# Substitutions in a nanobody against a helix-turn-helix regulator

The target is a helix-turn-helix transcriptional regulator from the Terrabacteria group, possibly one domain of it: MFAEKLPVIDMQATGRNIEALRRKHHLKVVDVQDFFDFNTPQAIYKWESGRSLPSLENLVALARMYGCSIEEILVIRDHKP

The starting binder is a nanobody (VHH): EVQLVESGGGVVQPGGSLRLSCAASGSTFIIARTAWYRQAPGKQRELVALITITGSTKSADSVKGRFTISRVNAKDTVYLQMNSLRPEDTALYYCYMRAWLSGSGVDYWGQGTLVTVSS

Backbone model:
């Protein structure tokens, strides 16, 4: 049953997971914005909505902020149905 | 609990250089934002330079091109390289860190290190 295609990151599920992790820690978007020193919250909105992934450095920082691994943040699928 | 220890201050001639360092110690924490502030006699404390969790830097216009903030390999140490020093750079320089402890962000300040620029 396995396709020979490379696994893909499920951006929508990853975004929902990023938001869930933030809410689990009782953090507002402004708290994450402050953590990264972003001028606007737009990057965080894009991550949580699945419109973009955090960069590798931002993923590492998020994992440290949320006390988890980057693998726990990313949702990876073998292939899309 | 986080403790900040600054070093590297001193007396230097105009045009000279100094390197300030700030080391953080304590139990488990994540250093997010680190910065240097300064306060001259009779003036308000002002931001000199900061470095973010991901390594981006910002500096005050008055020191741009002369001062460089850096952090080595995600260590708990931050540096301020001060070149082309001027008498108006004379101030008490404070290390600042925002640390994350168990999901909570807390601000820490050092005691300050004095920089005097005079002939």
């Amino acid at each position: 049953m396995f396709a020979e295609k490379l696994p893909v990151i499920d951006m929508q599920a990853t975004g929902r997971n990023i938001e869930a992790l933030r809410r689990k820690h009782h953090l507002k978007v402004v708290d994450v914005q402050d953590f990264f020193d972003f001028n606007t919250p737009q990057a965080i909105y894009k991550w949580e909505s699945g419109r973009s992934l955090p960069s590798l450095e931002n993923l590492v920082a998020l994992a440290r902020m949320y006390g988890c691994s980057i693998e726990e943040i990313l949702v990876i699928r073998d292939h899309k149905p | 609990e986080v403790q900040l220890v600054e070093s590297g201050g001193g007396v230097v001639q105009p045009g000279g250089s100094l390197r300030l360092s700030c080391a953080a110690s304590g139990s488990t924490f994540i250093i997010a934002r680190t910065a240097w502030y300064r306060q001259a006699p009779g003036k308000q404390r002002e931001l000199v330079a900061l470095i973010t969790i991901t390594g981006s830097t910002k500096s005050a216009d008055s020191v741009k091109g002369r001062f460089t903030i850096s952090r080595v390999n995600a260590k708990d140490t931050v540096y301020l390289q001060m070149n082309s020093l001027r008498p108006e750079d004379t101030a008490l320089y404070y290390c600042y860190m925002r640390a994350w402890l168990s999901g909570s962000g807390v601000d820490y300040w050092g005691q300050g290190t004095l920089v005097t620029v005079s002939s």

All structures here are modeled, so every effect on binding is a prediction rather than a measurement. Numbering is sequential along each chain and follows no antibody scheme.

The target site includes helical residues H25, D31, D34, F35, F36, E57, N58, A61, R64 and M65, and loop residues H26, L27 and D37. It presents acidic side chains beside a hydrophobic patch to the nanobody's binding loops, CDR1, CDR2 and CDR3. Each design is made from the best so far, called the template, and compared with it. Substituted residues always belong to the binder, and the residues they contact to the target.

## The loops around target F35 and F36

Design 1 combines T52→S and W100→Y. In CDR2, T52 rests against target D37, while W100 in CDR3 covers L27, F35 and M65. Swap in both and the binder is predicted to bind about as well as the template, which stays. S52 only grazes F36 and D37. Y100 loses L27, keeps F35 and M65, and hydrogen bonds to D34 and the D31 backbone, so polar contacts may offset lost packing.

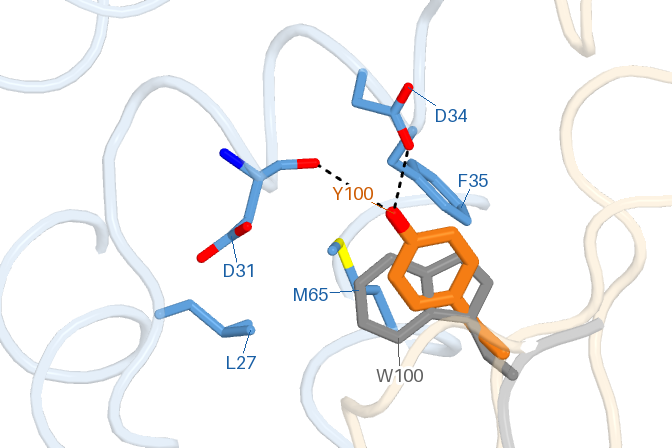
W100→Y, with the old side chain gray, the new one orange, and target L27, D31, D34, F35 and M65 blue. The close-ups each come from a single predicted structure, whose polar contacts are dashed; the discussion ignores those that don't recur across predictions.

Design 2 makes F29→W in CDR1 and S102→R in CDR3, where neither old residue touches the target steadily. The modeled interface binds better, and this design becomes the template. Neither new residue makes steady contact either, so contacts do not explain the gain.

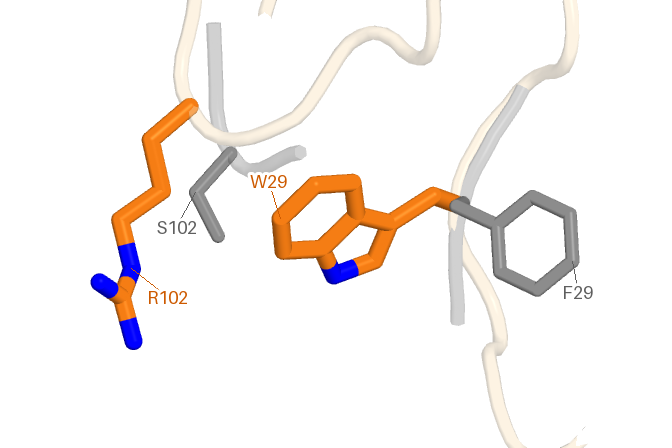
S102→R and F29→W, with the old binder laid onto the new pose and no target residue near enough to draw.

Design 3 carries T52→I and T54→I. T52 lies against target D37, and T54 against F36 and E57. The predicted grip is far looser than before, and the binder cannot be placed reliably. Isoleucine keeps threonine's branching but replaces its hydroxyl with extra hydrocarbon, which may suit these acidic neighbors poorly.

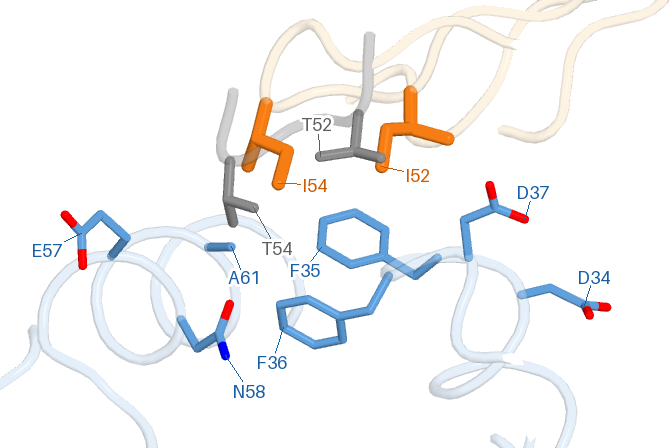
T54→I and T52→I near target F36, D37, E57 and N58.

Design 4 pairs I53→M with W100→F. I53 touches target F35, and W100 now spans D31, D34, F35 and M65. Together the substitutions give a weaker predicted binder, with an uncertain position. Both keep their hydrophobic character, which suggests that shape matters at one or both sites.

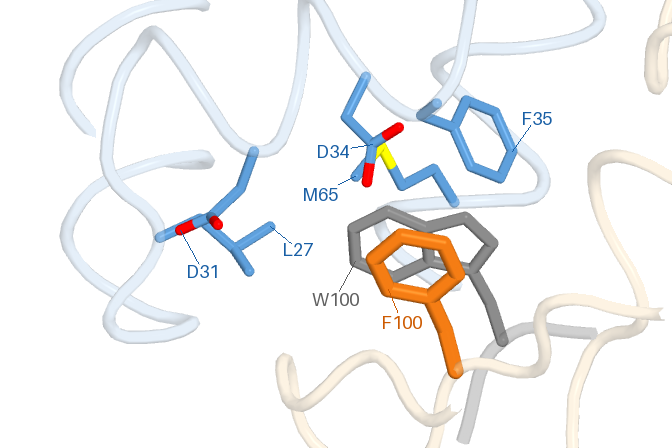
W100→F beside target L27, D31, D34, F35 and M65.

Design 5 introduces T54→L, where threonine meets target F36 and E57, and W100→L, where tryptophan covers the F35 patch. The computed interface binds far worse. No dependable pose emerges, but leucine may be too bulky at 54 or a poor substitute for a flat ring at 100.

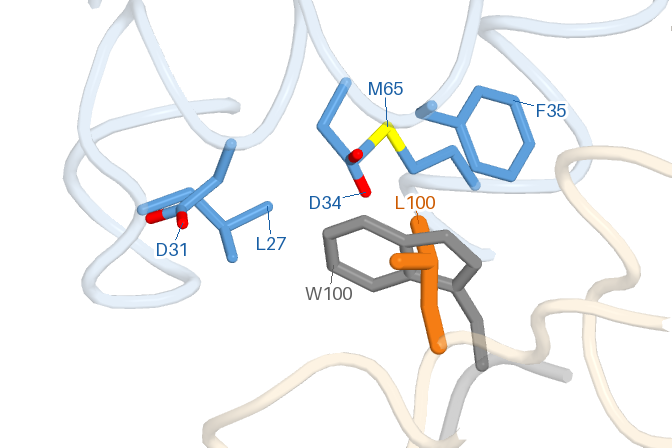
W100→L laid onto the earlier pose, near target D31, D34, F35 and M65.

Design 6 joins W100→Y, over target F35 and M65, to G105→A, at a position without steady contact. Its modeled grip is far looser, and its placement is unresolved. Since tyrosine is tolerated in design 1, the loop may need glycine's flexibility, although the other differences between these designs could also matter.

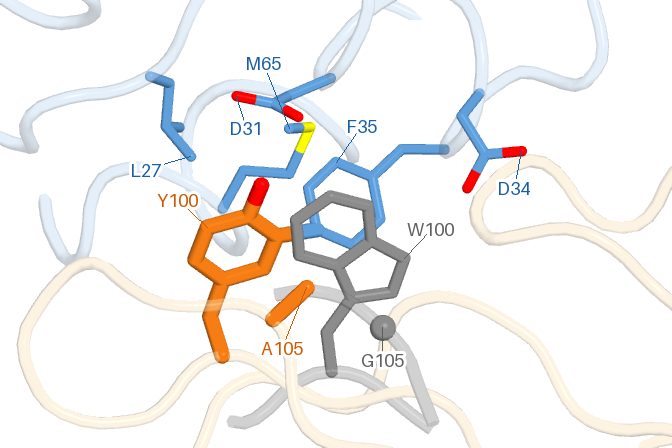
W100→Y and G105→A with target D31, D34, F35 and M65.

Design 7 makes T52→A and G103→F. T52 contacts target D37, and G103 just brushes L27. With these swapped in, the binder is expected to be weaker. A52 still meets D37, F103 reaches H25 and Y66, and binder K58 gains a hydrogen bond to N39. However, binder R98 stops packing against D34, and W100 loses D31. Accommodating the new ring may disturb the central contacts.

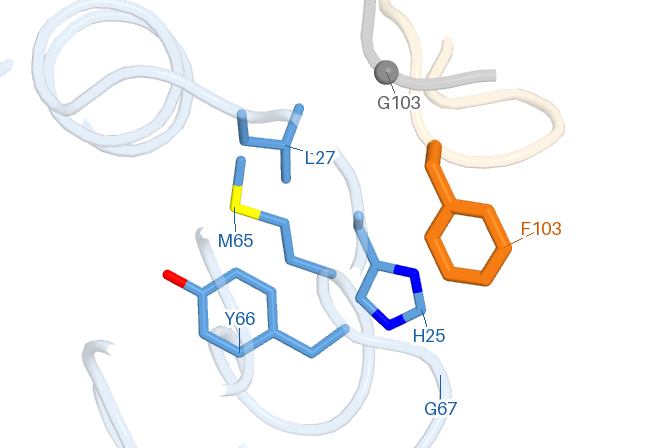
G103→F among target H25, L27, M65 and Y66.

Design 8 combines T52→Y, at the contact with target D37, and W100→Y, on the F35 patch. The interface is predicted to bind far worse, and the model settles on no clear arrangement. Design 1 has the same Y100 with serine at 52, so crowding at 52 is plausible, though the templates differ.

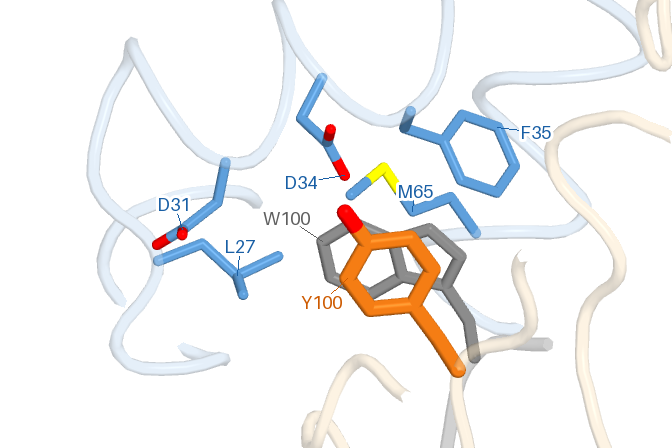
W100→Y laid onto the earlier pose, with target L27, D34, F35 and M65.

## The acidic residues and their neighbors

Design 9 carries T54→K and G103→D. T54 sits against target F36 and E57, while G103 skims L27. The predicted grip is far looser. Lysine might seem a natural partner for E57, but there is no reliable pose to show such a pair. Placing either charge beside hydrophobic surface may be costly.

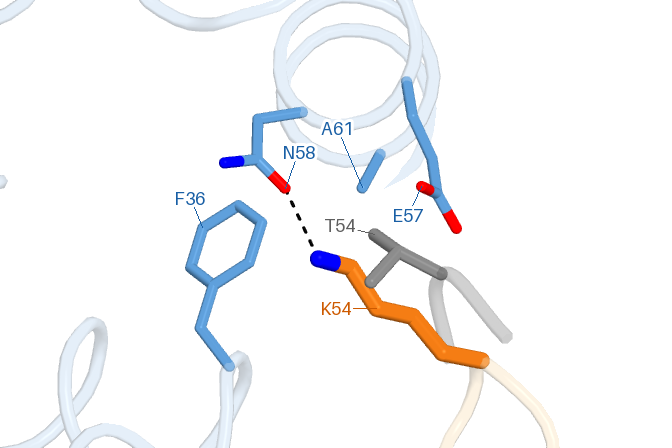
T54→K near target F36, E57, N58 and A61.

Design 10 makes R33→G and T54→S. In CDR1, R33 forms salt bridges with target D34 and D37 and hydrogen bonds to the D34 backbone; T54 touches F36 and E57. Swap in both and the modeled binder ends up far weaker, with no trustworthy placement. Glycine cannot bridge the aspartates, a likely cost, though losing threonine's methyl group may contribute.

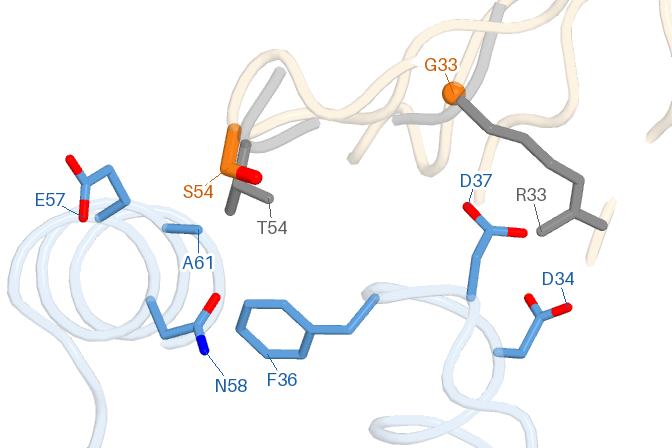
T54→S and R33→G laid onto the earlier pose, near target D34, F36, D37 and E57.

Design 11 pairs A32→I with R98→Y. A32 touches target F35, and R98 lies against D34 and forms a salt bridge with it. The computed interface binds far worse, and its new contacts cannot be assigned. Tyrosine removes a complementary charge, and branched isoleucine may fit poorly against F35.

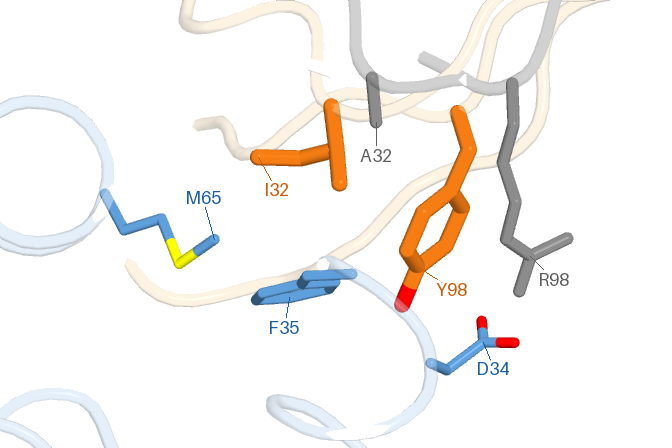
R98→Y and A32→I beside target D34, F35 and M65.

Design 12 introduces A32→S, at the contact with target F35, and R33→E, at the bridge to D34 and D37. The expected grip is far looser, with no settled pose. Glutamate probably repels both aspartates, while serine adds polarity against an aromatic ring.

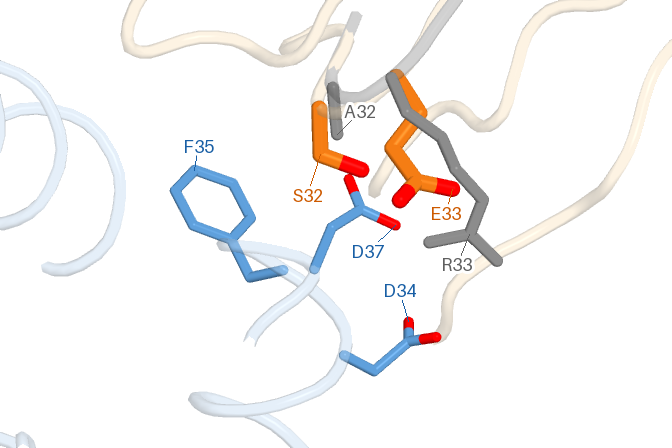
R33→E and A32→S laid onto the earlier pose, with target D34, F35 and D37.

Design 13 combines W100→Y and V106→T. W100 covers target D31, D34, F35 and M65, whereas V106 has no steady partner. The pair yields a weaker predicted binder. Y100 keeps F35 and hydrogen bonds to D34 but loses D31 and M65, and T106 makes no steady contact. Binder I30 gains M65 and I53 gains A61, apparently too little to compensate for the smaller ring or an altered loop.

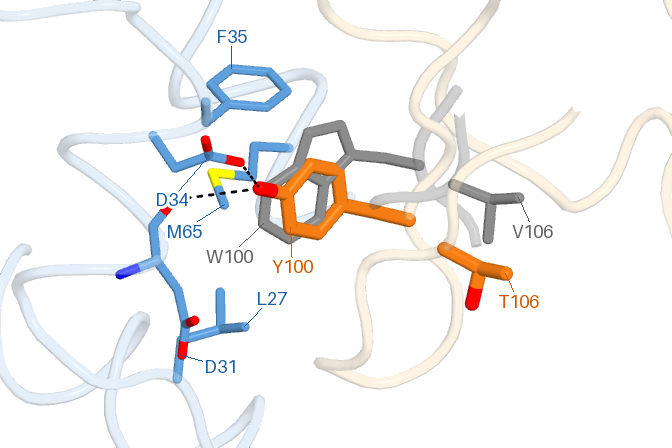
W100→Y and V106→T with target D31, D34, F35 and M65.

Design 14 makes I53→L, where isoleucine meets target F35, and R98→E, where arginine pairs with D34. The modeled interface binds far worse, and its geometry is uncertain. Repulsion from D34 is a likely cause, but it cannot be separated from the change of shape at 53.

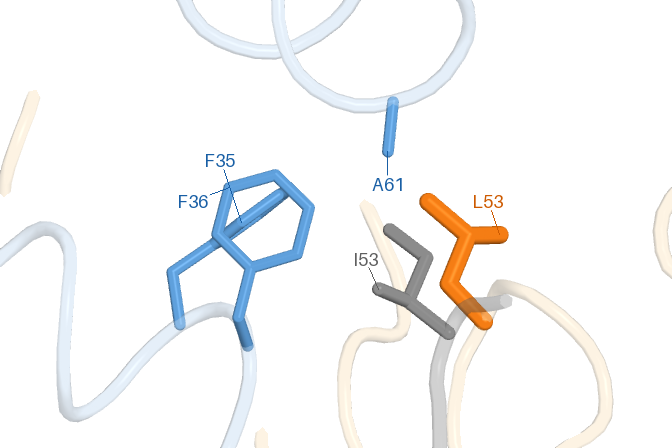
I53→L laid onto the earlier pose, near target F35, F36 and A61.

## CDR1 and the middle of CDR3

Design 15 carries A32→M and G103→N. A32 rests on target F35, and G103 lightly touches L27. The predicted grip is tighter than before, making this the template. M32 contacts both D34 and F35, and N103 grazes H25 and L27. Binder W100 trades D31 for L27, and R98 loses its packing against D34. Either substitution could account for the gain.

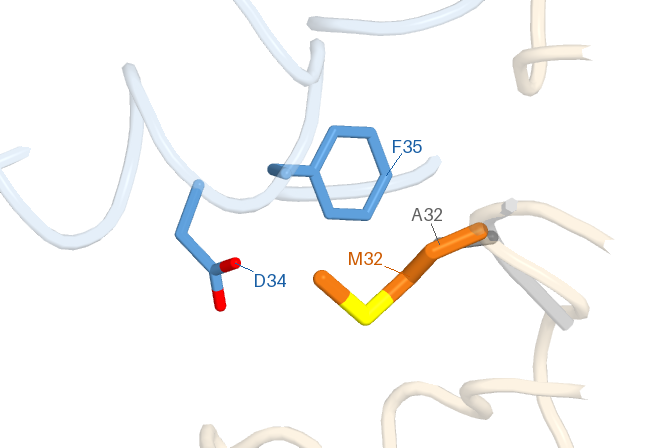
A32→M beside target D34 and F35.

Design 16 makes M32→A and S104→V. M32 lies against target D34 and F35, while S104 has no steady contact. Swap these in and the binder is predicted to be stronger, so it becomes the template. A32 touches only F35, and V104 finds no steady partner. Binder I53 gains A61, T54 gains N58, and W100 exchanges L27 for D31. Methionine thus appears dispensable, and valine may act indirectly by shaping CDR3.

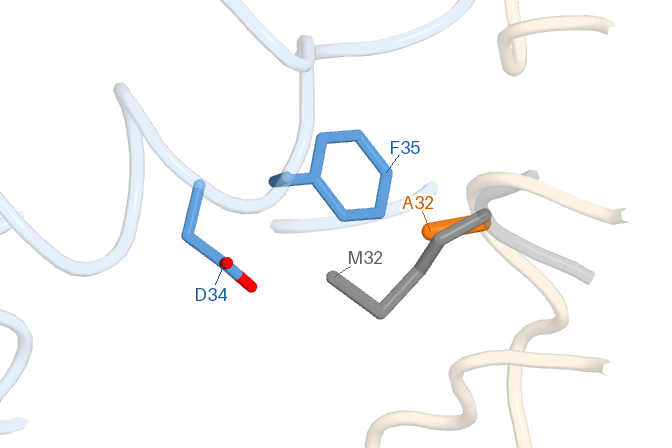
M32→A beside target D34 and F35.

## The hydrophobic patch and its rim

Design 17 pairs T54→M with W100→N. T54 now meets target F36, E57 and N58, and W100 meets D31, D34 and F35. The computed interface binds far worse, and no reliable pose is found. Asparagine offers little surface to cover F35, and methionine may overfill threonine's space.

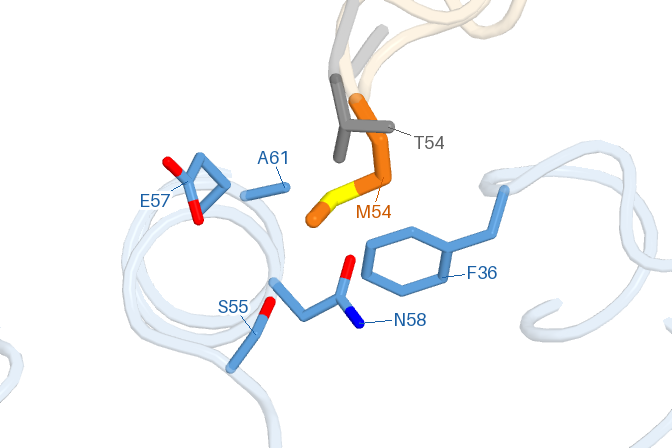
T54→M laid onto the earlier pose, near target F36, E57, N58 and A61.

Design 18 combines R98→Y, at the salt bridge to target D34, with W100→N, over D31, D34 and F35. The modeled grip is far looser, leaving the binder's position unclear. Removing both a positive charge and a broad ring probably leaves this helix poorly held.

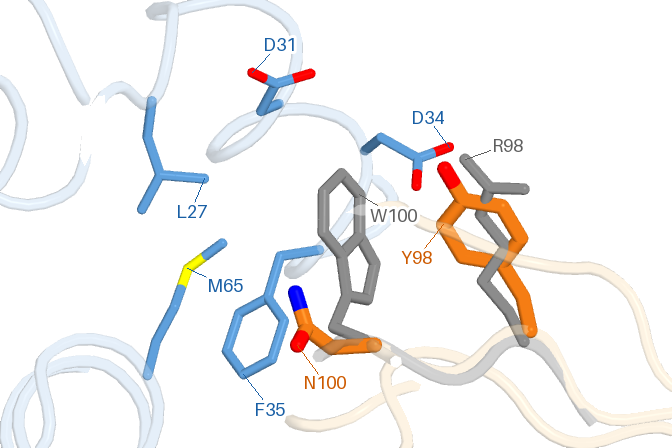
W100→N and R98→Y laid onto the earlier pose, with target D31, D34 and F35.

Design 19 makes I30→V and L50→I. I30 lies against target F35 and R64, while L50 only brushes D37. These swaps leave a weaker predicted binder. V30 keeps both partners, and I50 has no steady contact. Binder R33 and R98 gain packing against D37 and D34, respectively, but N103 loses a hydrogen bond to the H26 backbone. Even conservative substitutions may shift contacts in another loop.

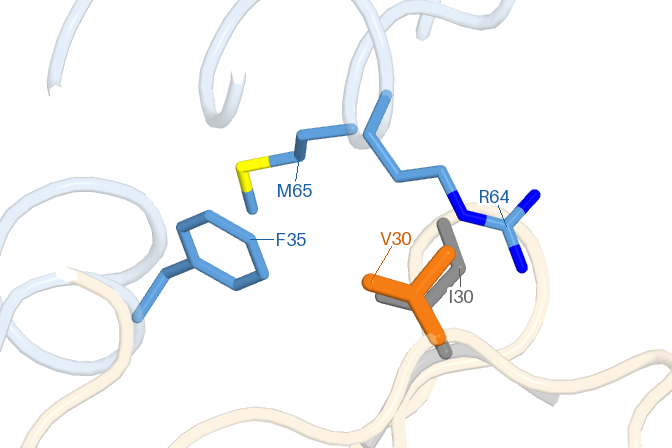
I30→V near target F35, R64 and M65.

## The whole interface

The best overall is design 16: EVQLVESGGGVVQPGGSLRLSCAASGSTWIIARTAWYRQAPGKQRELVALITITGSTKSADSVKGRFTISRVNAKDTVYLQMNSLRPEDTALYYCYMRAWLRNVGVDYWGQGTLVTVSS

It carries F29→W, S102→R, G103→N and S104→V, with position 32 back at alanine. It is predicted to bind far better than the starting nanobody, with moderate confidence in the modeled interface. Among the changed residues, only N103 contacts the target steadily.

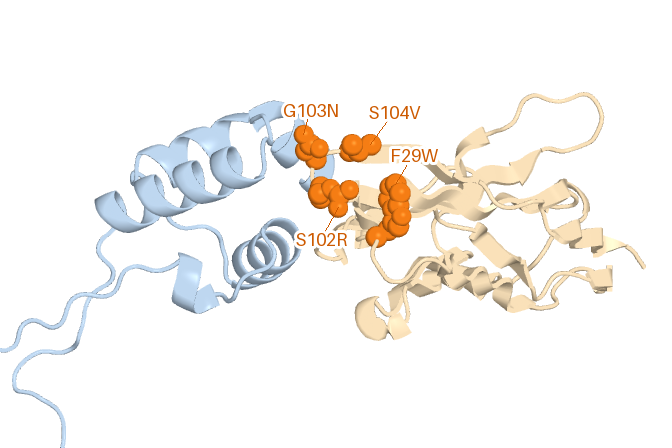
The final complex, with the target pale blue, the binder pale orange, and side chains that differ from the start as orange spheres.

The predictions favor a binder that pairs with the target's aspartates while covering F35 and F36. Binder R33 bridges D34 and D37, and R98 also pairs with D34. Hydrophobic I30, A32 and I53 surround F35 together with the broad ring of W100. Small, polar T52 sits against D37, and T54 against F36, E57 and N58. At the rim, N103 touches H26 and L27 and hydrogen bonds to the H26 backbone. W29, R102 and V104 accompany predicted gains, perhaps through indirect effects.

The predictions argue against removing or reversing the charges at 33 and 98, enlarging 52 or 54, or shrinking W100, where even tyrosine at best breaks even. Designs with phenylalanine or aspartate at 103 also fare worse. Because all substitutions come in pairs, these preferences are inferred across designs rather than isolated for any one residue.